Scientist: The target is an Arf-GAP domain-containing protein from Rhodophyta, possibly just one domain of it.

Target sequence: MASAPAQTRSKLGTVYDKSQIEQLQAQYLNELRRMYAATKCADCQTRPANWATLKRAAFVCINCAQALRADASNRVKNCLGTYLWHPDEMEIMRNANSTPTQ

Starting nanobody, numbered sequentially along its chain: DVQLQASGGGSVQAGGSLRLSCVASQNINLGYFAGWYRQVPGSQRERVALIYKDYPIYAGSVEGRFTISRDNAKNSIYLQMNNLKPEDSAVYYCRAIDGGDYWGQGTQVTVSS

Predicted starting complex, target first:
Amino acid sequence: MASAPAQTRSKLGTVYDKSQIEQLQAQYLNELRRMYAATKCADCQTRPANWATLKRAAFVCINCAQALRADASNRVKNCLGTYLWHPDEMEIMRNANSTPTQ
Amino acid sequence: DVQLQASGGGSVQAGGSLRLSCVASQNINLGYFAGWYRQVPGSQRERVALIYKDYPIYAGSVEGRFTISRDNAKNSIYLQMNNLKPEDSAVYYCRAIDGGDYWGQGTQVTVSS
Repeated sequence: MASAPAQTRSKLGTVYDKSQIEQLQAQYLNELRRMYAATKCADCQTRPANWATLKRAAFVCINCAQALRADASNRVKNCLGTYLWHPDEMEIMRNANSTPTQ
Repeated sequence: DVQLQASGGGSVQAGGSLRLSCVASQNINLGYFAGWYRQVPGSQRERVALIYKDYPIYAGSVEGRFTISRDNAKNSIYLQMNNLKPEDSAVYYCRAIDGGDYWGQGTQVTVSS
């Protein structure tokens, strides 16, 4: 039985070759960690933030992420390796969380 | 030469609406990453609404009240602001990322209670 090449779909709906995306995960997770390493949860402002909601391009803690997951439109995923991260999702997080110099 | 020109600010009572416009010069492409930020004196600029290609991203405080849009033919982005609250008062700046990082000069929004 012939099989199609494995694919993966981002939370934004873009389809990618899964093997190519898997090769990028170590780099992507390191980039995400550098973004959230010194941040507090965007919602509760108290706990460390290692989850993301793509709806707001924001980092949140696990407790607030669990609450946000009740609505799929929040597009919640952790930054810890459970989920494949995709180029379009990374572009959103990079650009939305860039800080202007001066 | 102003590369991004923001306009449409003004004074309204709470519950009112305003529509902001940002026109980019021809050498700036608003089709990749663009959006609106706001700043109250003494604070840093905060994200309000961004658009990545066709995907909008809103701050939690404005979700459901503000809508960002883009008109490629006019090389413009817009921010429709409904149900305005006094805490929305700020200078609103547009931003575009297209190889460079560009900012408009801002437009004042004042919401009285």

Colleague: All the structures and binding outcomes here are computed predictions, not measurements.

Scientist: What do Tyr32→Arg, Tyr52→Met and Ile57→Ala together do to the binder's affinity?

Colleague: They lower predicted affinity sharply. In the starting template, CDR1's Tyr32 hydrogen-bonds to target Asn95. In CDR2, Tyr52 lies against target Leu12, Asp88, Glu91 and Ile92, and Ile57 against target Arg56, Ala57 and Ile92. The variant has no reliable pose, and I can't separate the three changes.

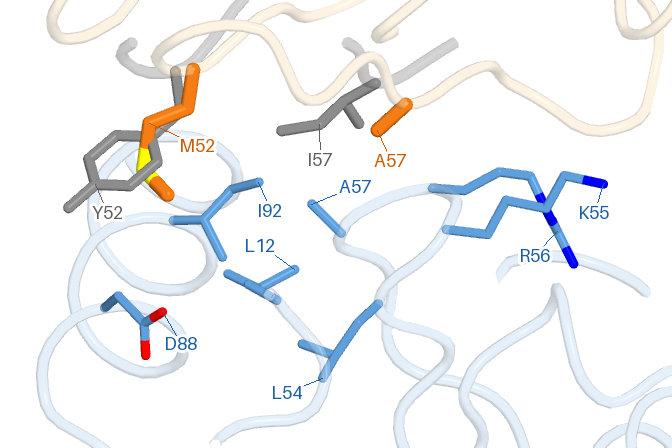
Tyr52→Met and Ile57→Ala near target Leu12, Arg56 and Ile92, with old side chains gray, new ones orange and target residues blue. Dashes in these pictures mark polar contacts in a single prediction; the text counts only contacts that most of the models share.

Scientist: Are Tyr32→His, Tyr55→Leu and Ile97→Leu neutral as a set?

Colleague: No, they're predicted to be very detrimental. The binder's Tyr55, in CDR2, rests on target Leu12, Arg75 and Ile92, while CDR3's Ile97 touches target Asn95. Shrinking two aromatic side chains may leave gaps, but the new pose is too uncertain to tell.

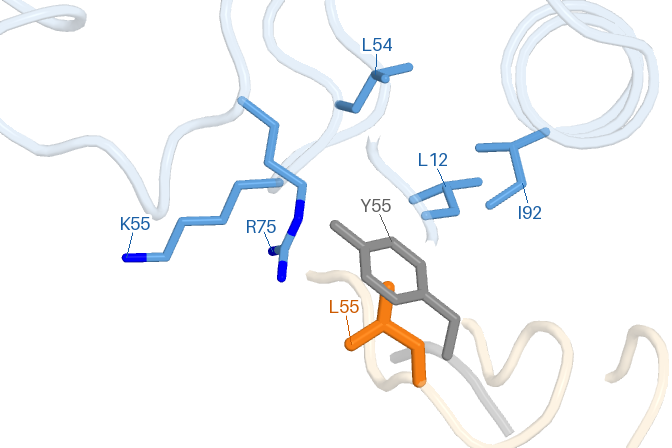
Tyr55→Leu beside target Leu12, Arg75 and Ile92.

Scientist: Should Tyr52→Arg, Tyr55→His and Arg95→Ser go into the affinity-maturation round?

Colleague: No, they seem to undermine modelled binding badly, leaving no dependable pose. They replace both CDR2 tyrosines that cover target Leu12 and Ile92, plus the CDR3 arginine that hydrogen-bonds to target Ser98. Any of those losses could matter.

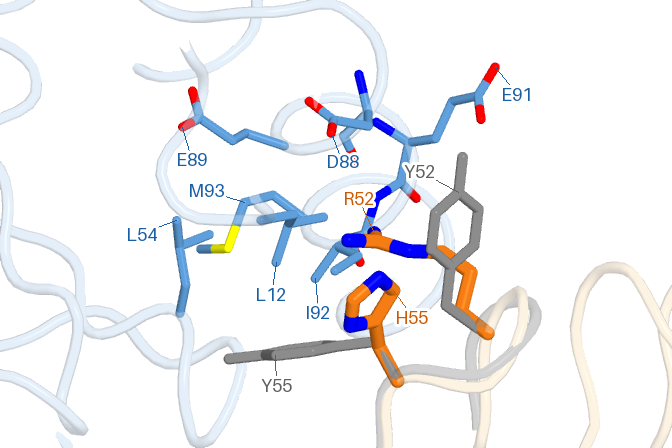
Tyr52→Arg and Tyr55→His laid onto the template's pose, near target Leu12, Glu91 and Ile92.

Scientist: Would I regret ordering Leu50→Ile with Ile97→Val?

Colleague: Probably; predicted binding gets worse. CDR2's Leu50 sits against target Ala96, and isoleucine branches closer to the backbone, which might spoil that fit. Valine also shortens the side chain facing target Asn95. The pose is too uncertain to distinguish these explanations.

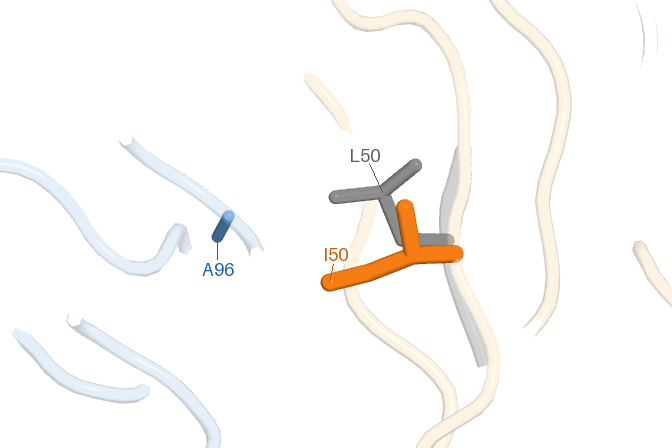
Leu50→Ile next to target Ala96.

Scientist: How do Tyr32→Trp and Tyr55→Trp affect affinity?

Colleague: They lower it in the prediction. The binder's Tyr32 touches target Glu91 and hydrogen-bonds to target Asn95, whereas Trp32 makes no lasting contact. Its Trp55 keeps target Leu12 and Arg75 but loses Ile92. The larger rings apparently fit less well, though their individual costs are unclear.

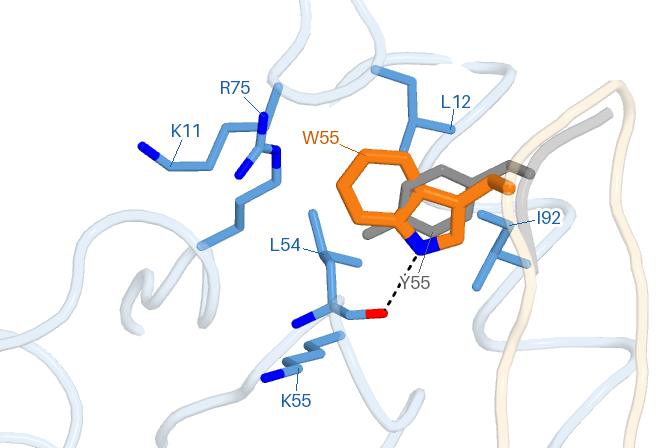
Tyr55→Trp among target Leu12, Arg75 and Ile92.

Scientist: Is Tyr52→Leu alone a neutral change?

Colleague: No, it's strongly detrimental to predicted binding, and no convincing pose emerges. The binder's Tyr52 reaches from target Leu12 to helix residues Asp88, Glu91 and Ile92, hydrogen-bonding to Glu91. Leucine has neither the flat ring nor the hydroxyl, so hydrophobicity alone seems insufficient.

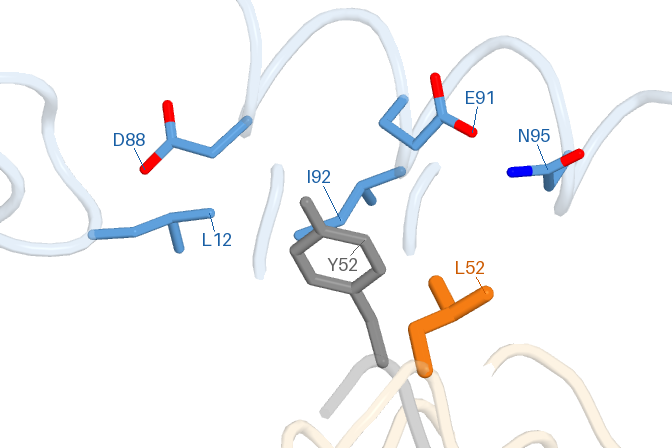
Tyr52→Leu facing target Leu12, Asp88, Glu91 and Ile92.

Scientist: Do Tyr32→Trp, Phe33→Met and Tyr52→Pro belong in the maturation round?

Colleague: No, expected binding falls steeply, with no trustworthy pose. Besides replacing both tyrosines at target Glu91, this removes the CDR1 ring that covers target Asn95 and Ala96. Proline could also distort CDR2, but no single change can take the blame.

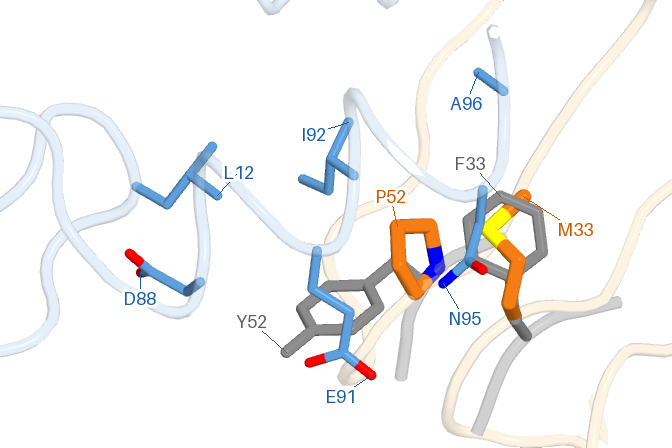
Tyr52→Pro and Phe33→Met along target Glu91, Ile92, Asn95 and Ala96.

Scientist: Is Tyr58→Glu something I'd regret ordering?

Colleague: No, it improves predicted binding and becomes the template. CDR2's Tyr58 only grazes target Lys55 and Arg56. Glu58 settles against that lysine, forming a salt bridge and a backbone-to-backbone hydrogen bond. The binder's Glu63 gives up its own bridge to the lysine, while its Tyr32 gains a hydrogen bond to target Glu91. An acid plausibly suits this positively charged loop better than a ring does.

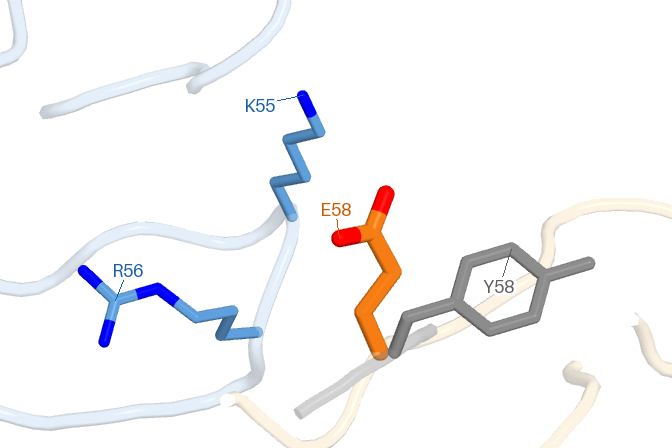
Tyr58→Glu beside target Lys55 and Arg56.

Scientist: On that template, what do Leu50→Ile, Tyr55→Phe and Pro56→Ile do to affinity?

Colleague: They greatly reduce predicted affinity, and the pose becomes unreliable. The binder's Leu50 contacts target Ala96, and its Tyr55 now touches target Leu54 as well. Its Pro56 only brushes target Lys55 but may shape CDR2. Leu50→Ile has appeared in two weaker designs, though never alone.

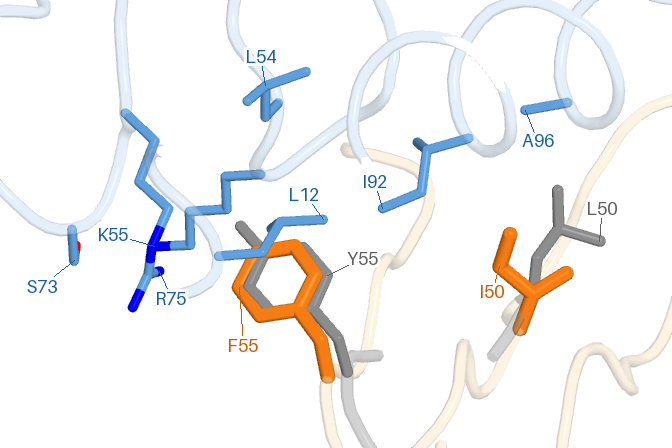
Tyr55→Phe and Leu50→Ile with target Leu12, Leu54, Arg75, Ile92 and Ala96.

Scientist: Is the pair Leu50→Phe and Tyr52→Leu neutral?

Colleague: No, it's computed to be highly detrimental, without a credible pose. Tyr52→Leu was already costly alone, and a bulkier residue facing target Ala96 doesn't rescue it. That says little about Leu50→Phe itself.

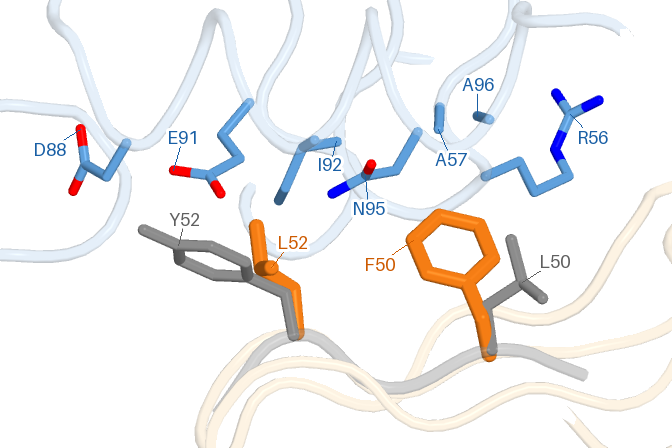
Tyr52→Leu and Leu50→Phe near target Glu91, Ile92 and Ala96.

Scientist: Should Tyr55→Arg with Ile97→Val go forward for maturation?

Colleague: No, the pair seems to weaken modelled binding severely. The binder's Arg55 touches target Leu12 and hydrogen-bonds to its backbone, but loses target Leu54 and Ile92 and brings a positive charge close to target Arg75. Val97 still touches target Asn95, so I suspect repulsion and lost packing around the arginine.

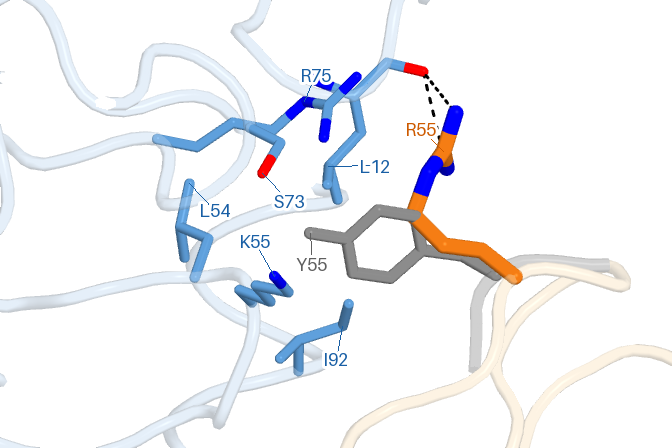
Tyr55→Arg near target Leu12, Leu54, Arg75 and Ile92.

Scientist: Would I regret ordering Ile97→Val by itself?

Colleague: Not really; predicted binding is about the same, and the template stays. Valine preserves the contact with target Asn95, and the binder's Arg95 gains a hydrogen bond to that residue's backbone. This points to Tyr55→Arg and Leu50→Ile as the likely problems in the earlier pairs with valine.

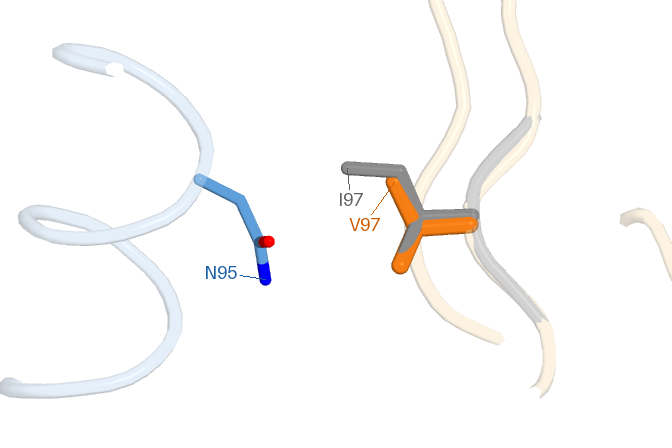
Ile97→Val against target Asn95.

Scientist: What happens to affinity with Tyr55→Phe and Ala59→Ser?

Colleague: It rises in the prediction, and both changes enter the template. The binder's Phe55 keeps target Leu12, Leu54, Arg75 and Ile92 and adds target Lys55. At CDR2 position 59, neither residue makes steady target contact. Elsewhere, binder Tyr37 picks up target Pro100, while framework Arg47 loses a hydrogen bond to target Ala57's backbone. A ring without a hydroxyl may suit this largely hydrophobic patch, but the pair doesn't isolate that effect.

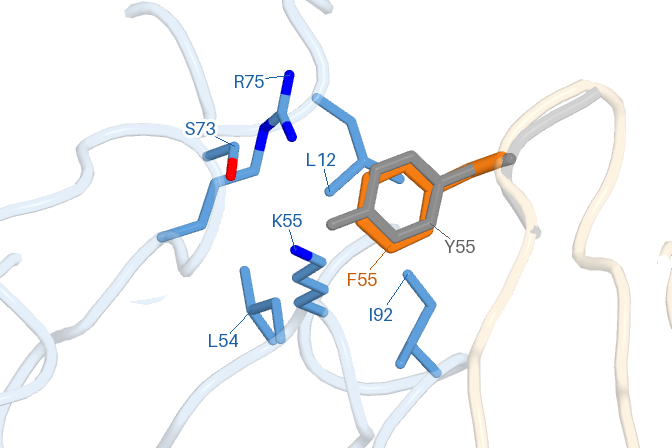
Tyr55→Phe among target Leu12, Leu54, Lys55, Arg75 and Ile92.

Scientist: Is Arg95→Ser neutral for binding?

Colleague: No, predicted binding suffers heavily, and there's no reliable pose. The binder's Arg95 hydrogen-bonds to target Ser98, and serine is probably too short to reach. The arginine might also support CDR3's shape.

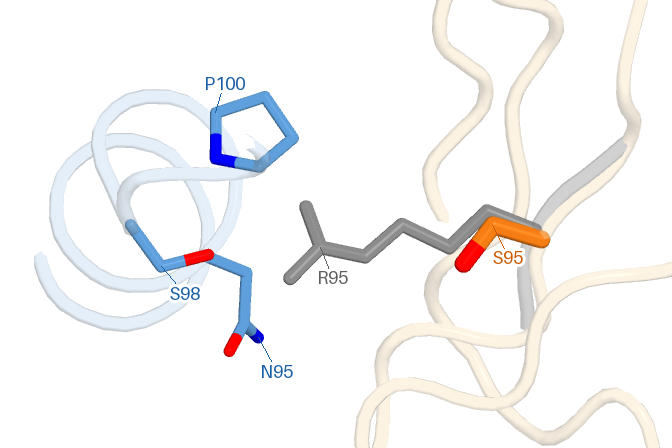
Arg95→Ser laid onto the template's pose, near target Asn95, Ser98 and Pro100.

Scientist: Should Ala34→Ser, Lys53→Tyr and Ile97→Val go into the maturation round?

Colleague: Yes, they seem to boost modelled binding, and all three join the template. Binder positions 34 in CDR1 and 53 in CDR2 make no steady target contact before or after, and Val97 only skims target Asn95. Binder Tyr32 regains its hydrogen bond to that asparagine, and Arg47 its hold on target Ala57, while Tyr37 and Trp103 leave target Pro100. The benefit may be indirect, since the changed residues' own contacts don't explain it.

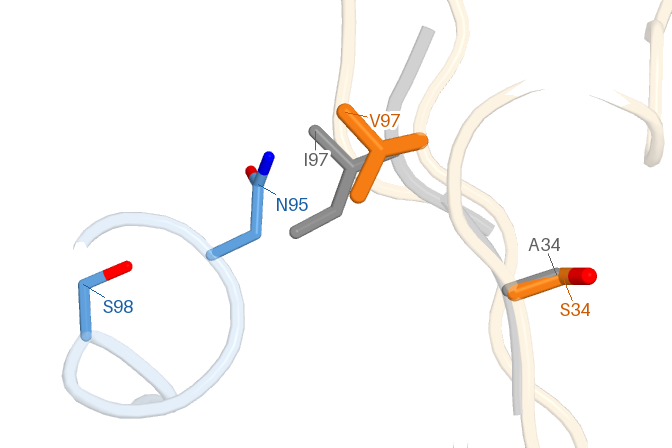
Ile97→Val and Ala34→Ser with target Asn95 and Ser98.

Scientist: Would I regret ordering Phe55→Tyr, Pro56→Leu and Val97→Ile?

Colleague: Probably; expected binding gets much worse. The binder's Tyr55 loses target Leu54, and its Tyr32 loses the hydrogen bond to target Glu91. Leu56, like the proline, scarcely meets target Lys55. Closer contact between binder Ile97 and target Asn95 evidently doesn't compensate.

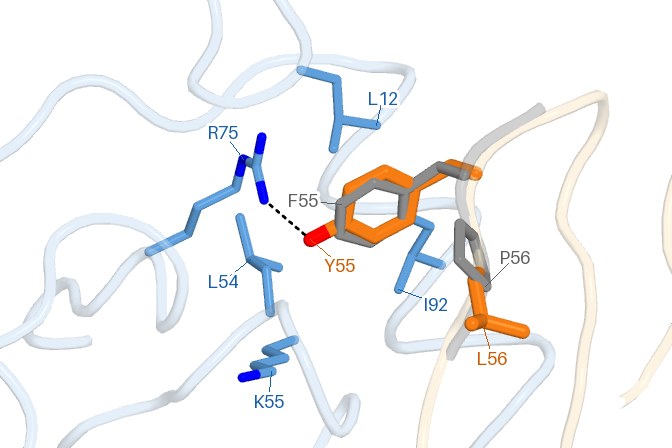
Phe55→Tyr and Pro56→Leu near target Leu12, Leu54, Lys55 and Ile92.

Scientist: What does Phe55→Tyr alone do to affinity?

Colleague: It lowers predicted affinity sharply. The tyrosine keeps only target Leu12, losing Leu54, Arg75 and Ile92. Binder Tyr32 also loses its hydrogen bond to target Asn95, although the framework returns to target Pro100. Tyrosine did fit here in earlier templates, so I infer that the hydroxyl is poorly accommodated in this one. That supports a role for phenylalanine in the earlier gain.

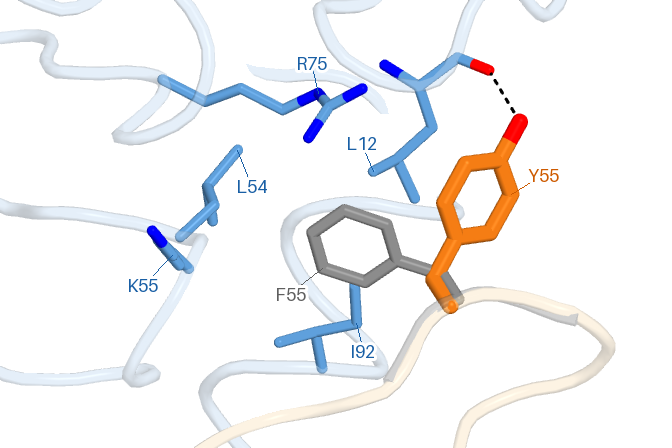
Phe55→Tyr beside target Leu12, Leu54, Arg75 and Ile92.

Scientist: Are Phe33→Leu and Tyr52→Phe neutral together?

Colleague: No, they're very detrimental in the prediction. The binder's Leu33 keeps target Asn95 but loses Ala96. Its Phe52 retains most of the packing, but loses target Asp88 and the hydrogen bond to Glu91. Contacts from binder Tyr32 and Arg47 weaken too. The hydroxyl may be useful beside these acidic residues, though Phe33→Leu could account for the drop.

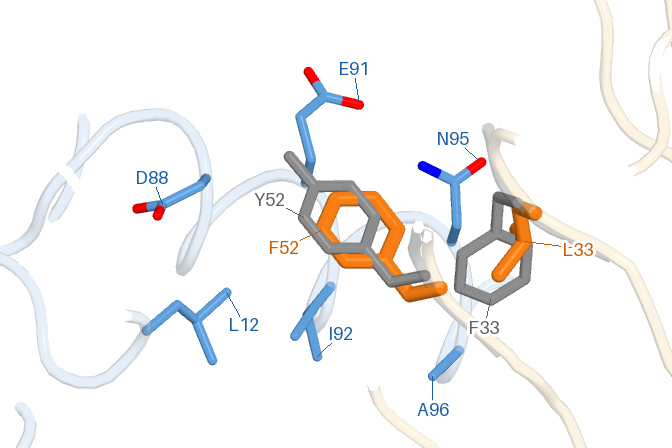
Tyr52→Phe and Phe33→Leu along target Asp88, Glu91, Asn95 and Ala96.

Scientist: Should Tyr52→Arg go into the maturation round?

Colleague: No, it seems to undermine predicted binding drastically, and no dependable pose remains. Arginine could in principle pair with target Asp88 or Glu91, but the tyrosine also covers target Leu12 and Ile92. Charge apparently can't replace the ring's fit.

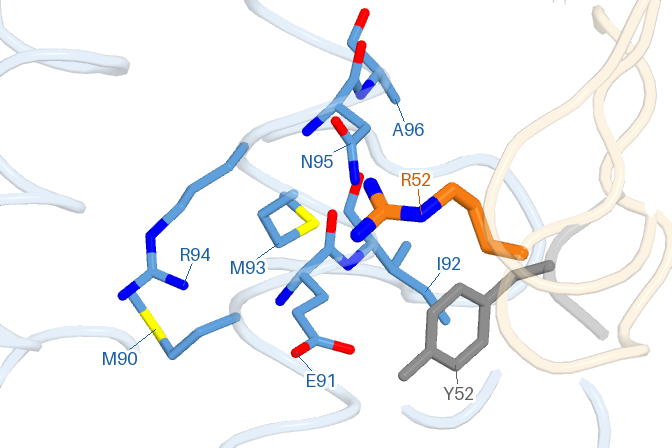
Tyr52→Arg laid onto the template's pose, near target Glu91, Ile92 and Asn95.

Scientist: Which design comes out best overall?

Colleague: The one carrying Ala34→Ser, Lys53→Tyr, Tyr55→Phe, Tyr58→Glu, Ala59→Ser and Ile97→Val. It's predicted to bind far better than the start, with a confidently modelled interface.

Its sequence: DVQLQASGGGSVQAGGSLRLSCVASQNINLGYFSGWYRQVPGSQRERVALIYYDFPIESGSVEGRFTISRDNAKNSIYLQMNNLKPEDSAVYYCRAVDGGDYWGQGTQVTVSS

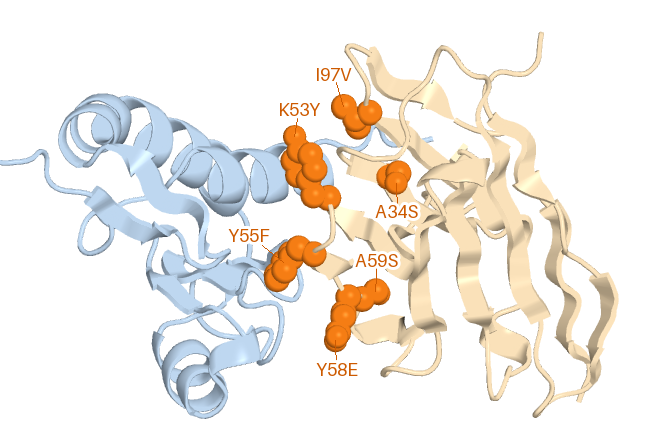
The whole final complex, with the target pale blue, the binder pale orange and side chains that differ from the start as orange spheres.

Scientist: So what does this target want from a binder?

Colleague: The predictions favor two CDR2 rings over target Leu12 and Ile92. Binder position 52 favors tyrosine, which also hydrogen-bonds to target Glu91, while position 55 favors phenylalanine against target Leu54 and Arg75. They also favor glutamate at binder position 58, beside target Lys55, where the best design keeps the packing and backbone hydrogen bond, though the salt bridge no longer shows. Binder Arg95 seems to supply a needed long hydrogen-bond donor, here reaching target Asn95's backbone.

Along the target helix, binder Tyr32 hydrogen-bonds to Glu91 and Asn95, and binder Phe33 and Leu50 cover Ala96. Binder Ile57 rests on target Arg56, Ala57 and Ile92, and Arg47 bonds to the target backbone. These look worth keeping, although none was changed alone. Binder position 97 tolerates valine or isoleucine.

The predictions argue against leucine or arginine at binder position 52, a positive charge near target Arg75, restoring the hydroxyl at binder position 55, and shortening binder Arg95 to serine. Framework contact with target Pro100 appears dispensable.